Q: The target is a GCN5-like N-acetyltransferase from Fictibacillus.

Target sequence: MFYLQIDDEISLKLLEKKEAPLFFQMTEQSRDHLRQWLGWVDYTRTLKDSKQFIKAALQKYEEMSDVVTLVWYRGTPAGSLALYDIKWNNYSASIGYWLVKGLEGNGIMSRACSGLISYAFSSLQLNRLELRAALGNKKSRAIAERLGFTNEGTLQQGEWLYDHFTDVVLYRMLAEEWKH

Starting minibinder sequence: SARELLELLEEKPIRRGMLIVVHEAVKSDDPETRAKARVVRRYLMGEPLDEMSDADRELFFSGLPDFIREAERR

Here is the predicted structure of the unmutated complex.
Amino acid sequence: MFYLQIDDEISLKLLEKKEAPLFFQMTEQSRDHLRQWLGWVDYTRTLKDSKQFIKAALQKYEEMSDVVTLVWYRGTPAGSLALYDIKWNNYSASIGYWLVKGLEGNGIMSRACSGLISYAFSSLQLNRLELRAALGNKKSRAIAERLGFTNEGTLQQGEWLYDHFTDVVLYRMLAEEWKH
Amino acid sequence: SARELLELLEEKPIRRGMLIVVHEAVKSDDPETRAKARVVRRYLMGEPLDEMSDADRELFFSGLPDFIREAERR
């Protein structure tokens, strides 16, 4: 199964069926702050919903379209980081992530993303990585900007978020720009 | 030899073509092709061969020549 050692504190492991209780607990601990920007949170109400999500994610992994991981920080689950919508004919994919509340300020997600980006450009031979963040999601946008992603524009009303549309910033990284 | 096949697979043009070919092959209507593609996919996605079963390693090497040949056409 997929595993990537990022550094001495951080690793990425494929999200598997056995982690469904843990994944649900991470969501419950973080629900209020995650739902501010993530439209799936209110629809993950039970352990069964987390099991269904993991089943679908593993199906996409088998098809080579997604790699959904848990981020482990010093042996503790810290969040989720995914490479998704891999377009093999276009050598492109998207990155998505979220962090468990209370683990901010340790550079966890920036370090995890840096390692996943290097894996995507080297091991998967991709050329373009995209990252979408709501316009008002300053924390997620700061990660993209620190990693050197280029802002390609704002997708006006690009996402439906429970009861309203939100504008979405499209960030991208090209393999030739990645110097890590 | 097995060593020579692994070295060829790690050349960038071959590796890129293999990822595309294997992505197509995991969806093949032929069960034997699907089974071979799934094991080669595990390797390409980063699973070490020494962590695979003997049966999976045999399936991996049995699939490589045809997949590499197809990848070279890309």
């Amino acid at each position: 199964m997929f595993y990537l050692q990022i550094d001495d504190e951080i690793s990425l492991k494929l999200l598997e069926k056995k982690e469904a209780p843990l994944f649900f607990q991470m969501t419950e601990q973080s629900r209020d702050h995650l739902r501010q920007w993530l439209g799936w949170v209110d629809y993950t109400r039970t352990l069964k919903d987390s099991k269904q999500f993991i089943k679908a994610a593993l199906q996409k992994y088998e098809e080579m379209s997604d790699v959904v991981t848990l981020v482990w920080y010093r042996g503790t689950p810290a969040g989720s980081l995914a490479l998704y919508d891999i377009k093999w004919n276009n050598y492109s994919a998207s990155i998505g992530y979220w962090l468990v509340k209370g683990l901010e300020g340790n550079g966890i997600m920036s370090r995890a993303c840096s390692g996943l980006i290097s894996y995507a450009f080297s091991s998967l031979q991709l050329n373009r990585l995209e990252l979408r963040a709501a316009l008002g999601n300053k924390k997620s946008r700061a990660i993209a900007e620190r990693l050197g992603f280029t802002n390609e524009g704002t997708l006006q009303q690009g996402e439906w978020l429970y009861d309203h549309f939100t504008d979405v910033v499209l960030y991208r990284m090209l393999a030739e720009e990645w110097k890590h | 030899s097995a060593r020579e096949l692994l070295e060829l697979l790690e050349e960038k043009p071959i590796r890129r073509g293999m990822l595309i070919v294997v992505h197509e092959a995991v969806k093949s209507d032929d069960p034997e092709t699907r089974a071979k593609a799934r094991v080669v996919r595990r390797y390409l996605m980063g699973e070490p061969l020494d962590e695979m079963s003997d049966a999976d390693r045999e399936l991996f090497f049995s699939g490589l020549p045809d997949f590499i040949r197809e990848a070279e056409r890309r």

A: All structures and binding effects discussed here are computed predictions, not measurements.

Q: What does Ile20Val + Arg41Tyr do to the starting binder?

A: The modelled interface improves, and this mutant becomes the running best. On helix 2, Val20 keeps isoleucine's contact with target Tyr91 and adds Trp88. On helix 3, Tyr41 gives up arginine's salt bridge and hydrogen bond to target Glu62, lying against Tyr61 and Met64. Binder Val22 and Val26 now also meet target Met64, and binder Met45 reaches target Phe2. Broader nonpolar packing may outweigh the lost polar bonds, though neither replacement can take the credit alone.

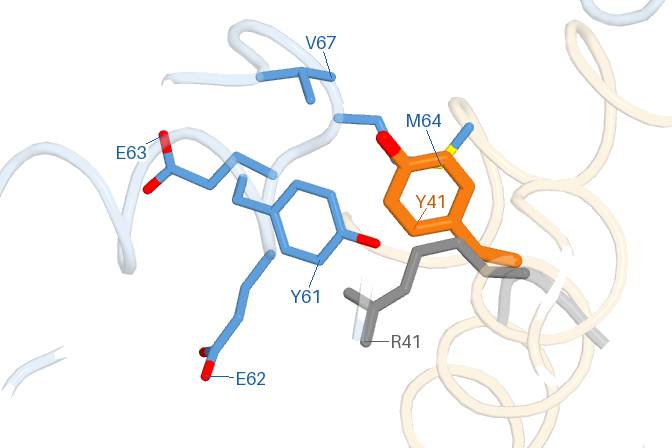
Arg41Tyr near target Tyr61, Glu62 and Met64, with the old side chain gray, the new one orange and target residues blue. These views use one predicted model apiece and draw its polar contacts as dashes; the discussion ignores those that don't recur across predictions.

Q: How does Arg16Met + Val20Ser fare on that background?

A: It is strongly disfavored by the calculation, and no reliable binding arrangement emerges. In the running best, Arg16 rests against target Tyr91 and Gln125 and hydrogen-bonds to the Gln125 backbone. Methionine's side chain cannot make that bond, and serine offers less nonpolar surface than valine to target Trp88 and Tyr91. Either loss could matter.

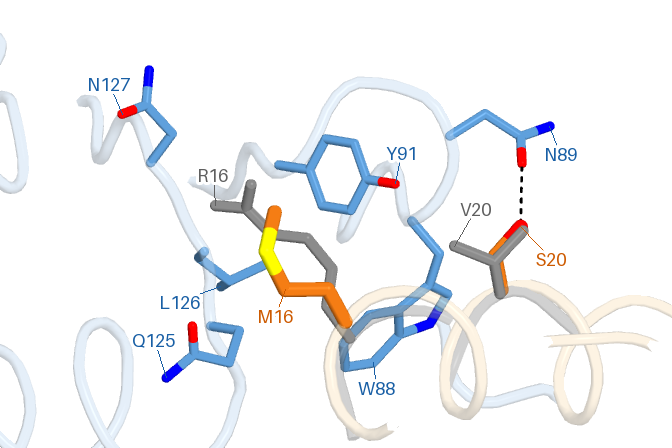
Arg16Met + Val20Ser beside target Trp88, Tyr91 and Gln125.

Q: What about Tyr41Val?

A: The modelled interface deteriorates, so Tyr41 stays. Valine still touches target Met64 but no longer Tyr61, which binder Met45 picks up. Binder Val20, Val26 and Met45 also lose target Tyr91, Met64 and Phe2, respectively. The large ring seems to support packing beyond its own position.

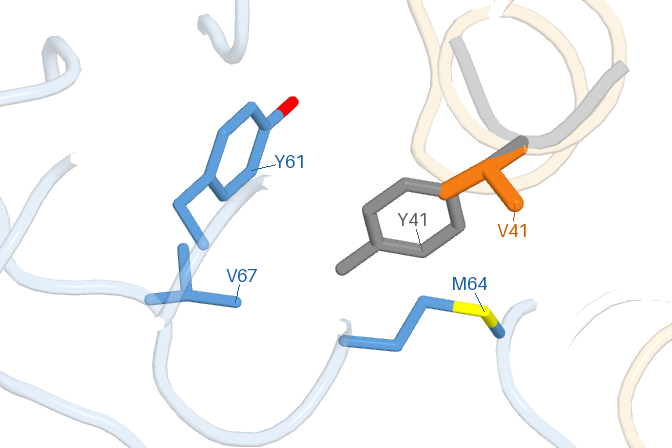
Tyr41Val with target Tyr61, Met64 and Val67.

Q: And Val22Gln + Tyr41Met?

A: The calculation heavily disfavors this mutant and cannot place it on the target with confidence. Val22 and Tyr41 both lie against target Met64 in the running best. Bringing a polar amide there while removing the ring may undo that patch, but the two effects cannot be separated.

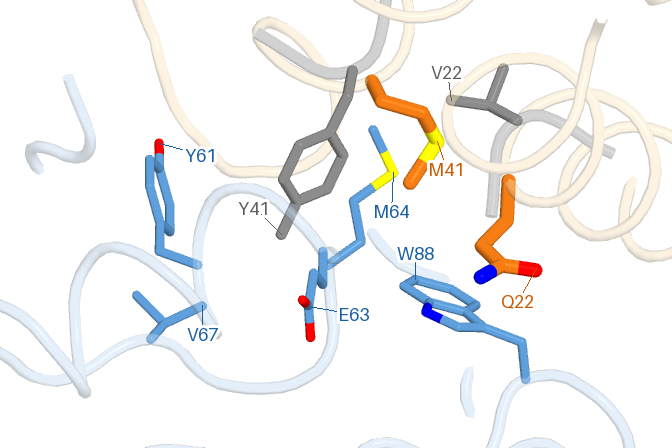
Val22Gln + Tyr41Met near target Tyr61, Met64 and Trp88.

Q: What happens with Leu19Lys + Val20Phe?

A: The modelled interface deteriorates sharply, leaving no trustworthy arrangement to inspect. Leu19 normally sits against target Trp88 and Leu124, a nonpolar setting where lysine's charge is probably costly to bury. Phenylalanine may also crowd a position that accommodates valine or isoleucine.

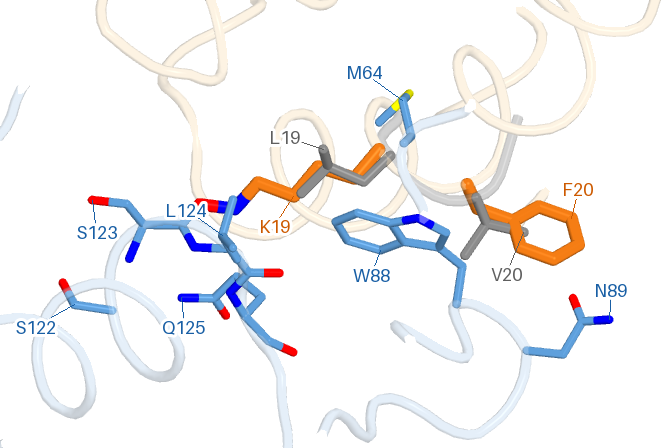
Leu19Lys + Val20Phe beside target Trp88, Asn89 and Leu124.

Q: Does Arg74Gln make a difference?

A: The modelled interface is essentially unchanged, and the running best stands. This is the binder's last residue, in a loop, and neither arginine nor glutamine makes lasting contact with the target.

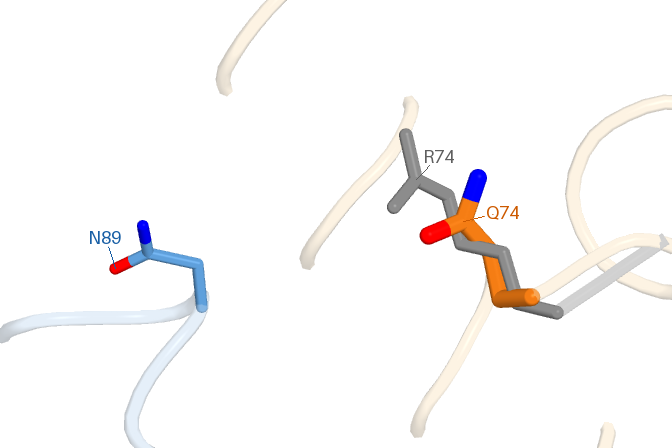
Arg74Gln with target Asn89.

Q: How about Val26Phe, on helix 2?

A: It is disfavored by the calculation. Valine touches only target Met64, whereas phenylalanine also reaches Glu62 and Glu63, and binder Tyr41 gains a hydrogen bond to the backbone of target Tyr61. These added contacts do not explain the decline.

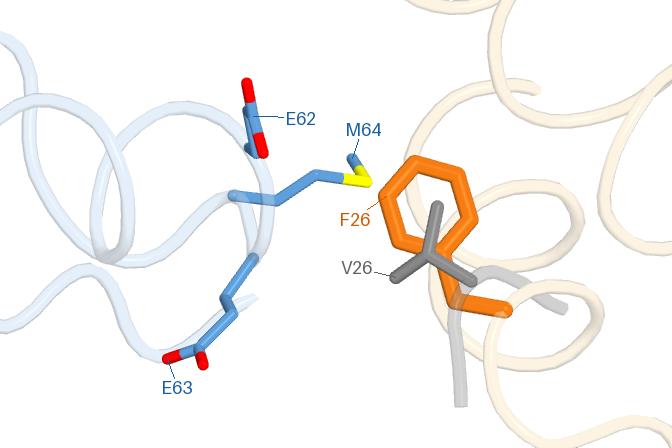
Val26Phe beside target Glu62, Glu63 and Met64.

Q: What does Arg74Tyr do?

A: The calculation is about neutral on it, so Arg74 remains. Like arginine, the aromatic ring finds no steady partner on the target from the end of the chain.

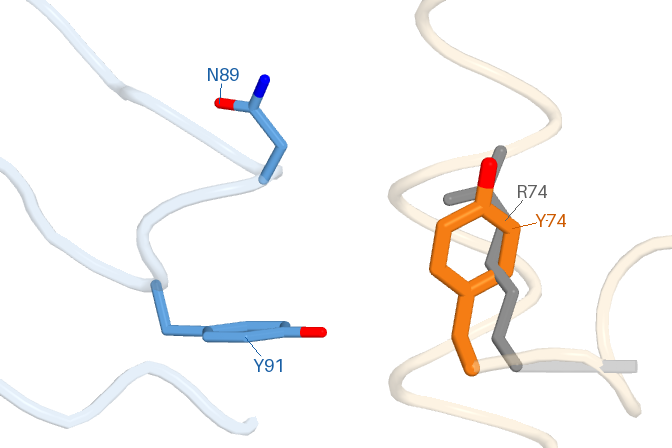
Arg74Tyr with target Asn89 and Tyr91.

Q: What comes of Arg16Leu + Tyr41Phe?

A: The modelled interface deteriorates. Leu16 keeps the contacts with target Tyr91 and Gln125 but loses the backbone hydrogen bond. Phe41, lacking tyrosine's hydroxyl, still meets target Tyr61 and Met64. Elsewhere, binder Val20 comes away from target Trp88 and Tyr91, while binder Val26 gains target Glu63. The missing bond and looser packing are plausible causes, though either replacement could contribute.

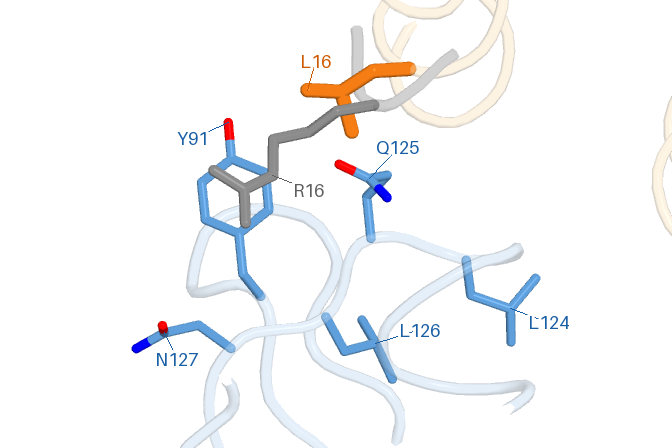
Arg16Leu near target Tyr91, Gln125 and Leu126.

Q: And Arg15Tyr + Arg16Ser?

A: This pair is disfavored by the calculation. The arginines, both on helix 2, hydrogen-bond to the target backbone at Ser123 and Gln125, respectively. Their replacements touch those residues without bonding. Position 16 also loses target Tyr91, and binder Lys12 loses target Gln125. This suggests that long hydrogen-bond donors suit this stretch of backbone.

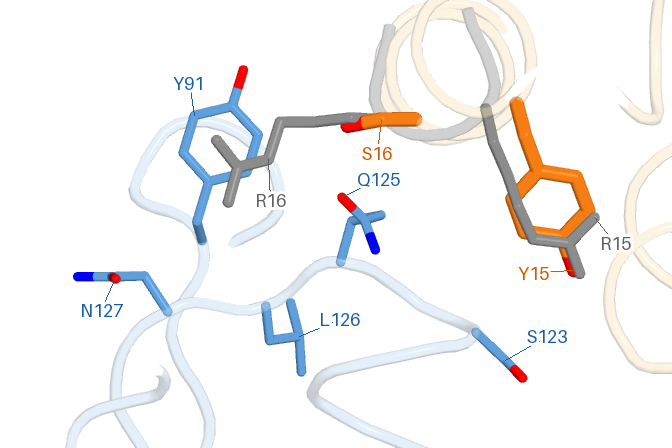
Arg15Tyr + Arg16Ser beside target Tyr91, Ser123 and Gln125.

Q: How does Leu19Val + Val22Leu compare with the running best?

A: The modelled interface deteriorates. The shorter Val19 retains target Trp88 but not Leu124, while Leu22 meets target Met64 as valine does. Binder Arg16 loses its hydrogen bond to target Gln125. On helix 3, Met45 gains target Tyr61 and Val67, and the backbone of binder Leu44 bonds to target Tyr119, but these gains apparently do not offset the losses along helix 2.

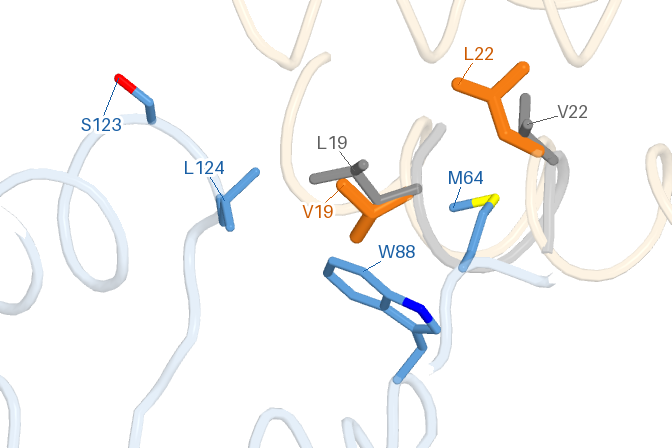
Leu19Val + Val22Leu near target Met64, Trp88 and Leu124.

Q: What about Arg38Lys, on helix 3?

A: The modelled interface holds about level, and Arg38 is kept. Arginine has no consistent target contact in the running best, and lysine, with the same charge, only grazes target Glu62.

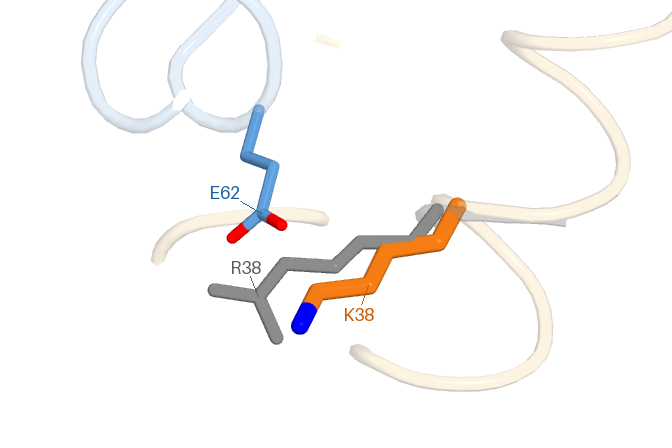
Arg38Lys with target Glu62.

Q: What is the effect of Arg15Gln?

A: The calculation disfavors it. Arginine's packing and backbone hydrogen bond at target Ser123 give way to faint contact with Ser122, Ser123 and Gln125. This lone replacement shows that Arg15 matters to the prediction in its own right. Glutamine can donate hydrogen bonds too, but may lack the reach or charge needed here.

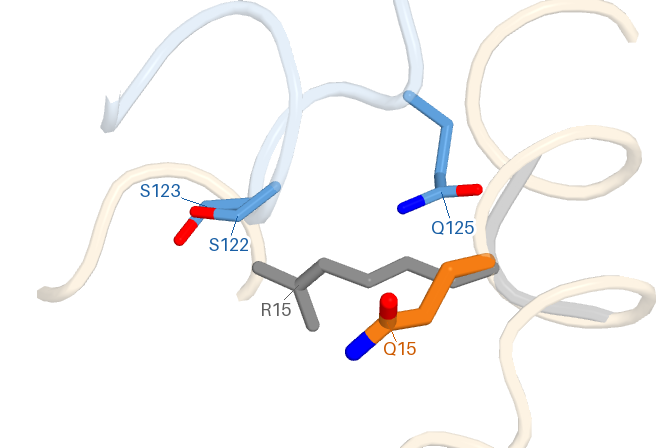
Arg15Gln beside target Ser122, Ser123 and Gln125.

Q: How does Leu19Phe fare?

A: It is favored by the calculation and becomes the running best. Phenylalanine keeps leucine's partners, target Trp88 and Leu124, and binder Tyr41 gains a hydrogen bond to the backbone of target Tyr61. The larger ring probably fills this nonpolar site more fully, consistent with the poorer mutants that carry valine or lysine here.

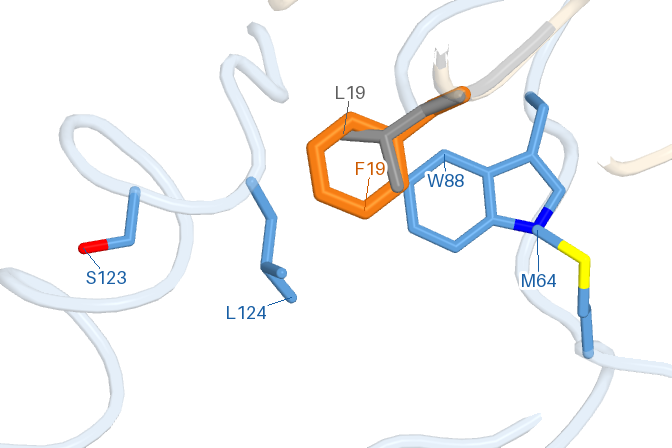
Leu19Phe near target Met64, Trp88 and Leu124.

Q: And Lys12Pro + Val26Ile on that background?

A: The modelled interface improves, and both replacements are carried forward. Pro12, on helix 2, only brushes target Gln125, which lysine rests against. Ile26 keeps target Met64 and extends to Glu63. Isoleucine's modest extra bulk may fit where phenylalanine's ring does not, but proline could also contribute by stiffening the backbone.

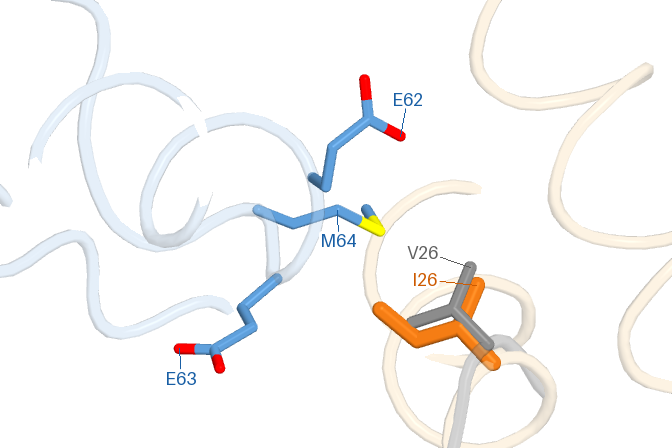
Val26Ile beside target Glu62, Glu63 and Met64.

Q: Which design is best overall?

A: The one carrying Lys12Pro + Leu19Phe + Ile20Val + Val26Ile + Arg41Tyr. It is strongly favored over the start, and its interface is predicted with confidence.

Final sequence: SARELLELLEEPPIRRGMFVVVHEAIKSDDPETRAKARVVYRYLMGEPLDEMSDADRELFFSGLPDFIREAERR

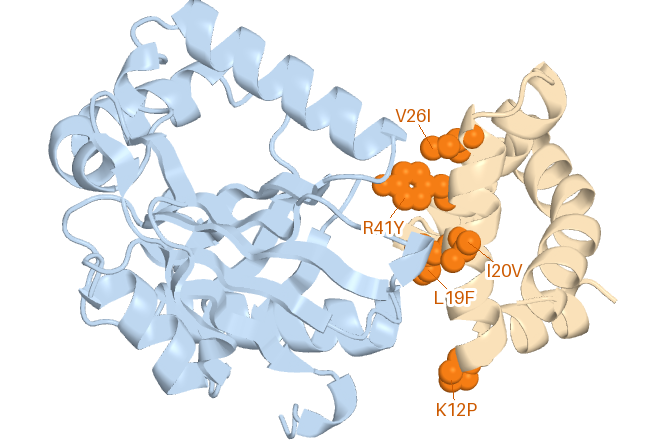
The whole final complex, with the target pale blue, the binder pale orange and side chains that differ from the start as orange spheres.

Q: What does this target want from a binder?

A: The predictions favor a nonpolar face flanked by hydrogen bonds to the target backbone. On helix 2, that means an aromatic Phe19 against target Trp88 and Leu124, a compact Val20 against target Trp88, and aliphatic Val22 and Ile26 around target Met64. Binder Arg15 and Arg16 supply long donors to the backbone of target Ser123 and Gln125. On helix 3, Tyr41 offers a ring for target Tyr61 and Met64, plus a hydrogen bond to the Tyr61 backbone.

Binder His23 bridges target Met64 and Trp88, and binder Met45 covers target Phe2 and Leu124, though neither is tested by replacement. Binder Arg38 forms a salt bridge with target Glu62 in the final model, but lysine is about neutral there in an earlier one. Binder position 74 seems to matter little.

The calculation disfavors mutants that remove Arg15 or Arg16, put polar or charged side chains at binder positions 19, 20 or 22, shrink 19 or 41, or place phenylalanine at 20 or 26. Many of those replacements come in pairs, so their individual costs remain uncertain.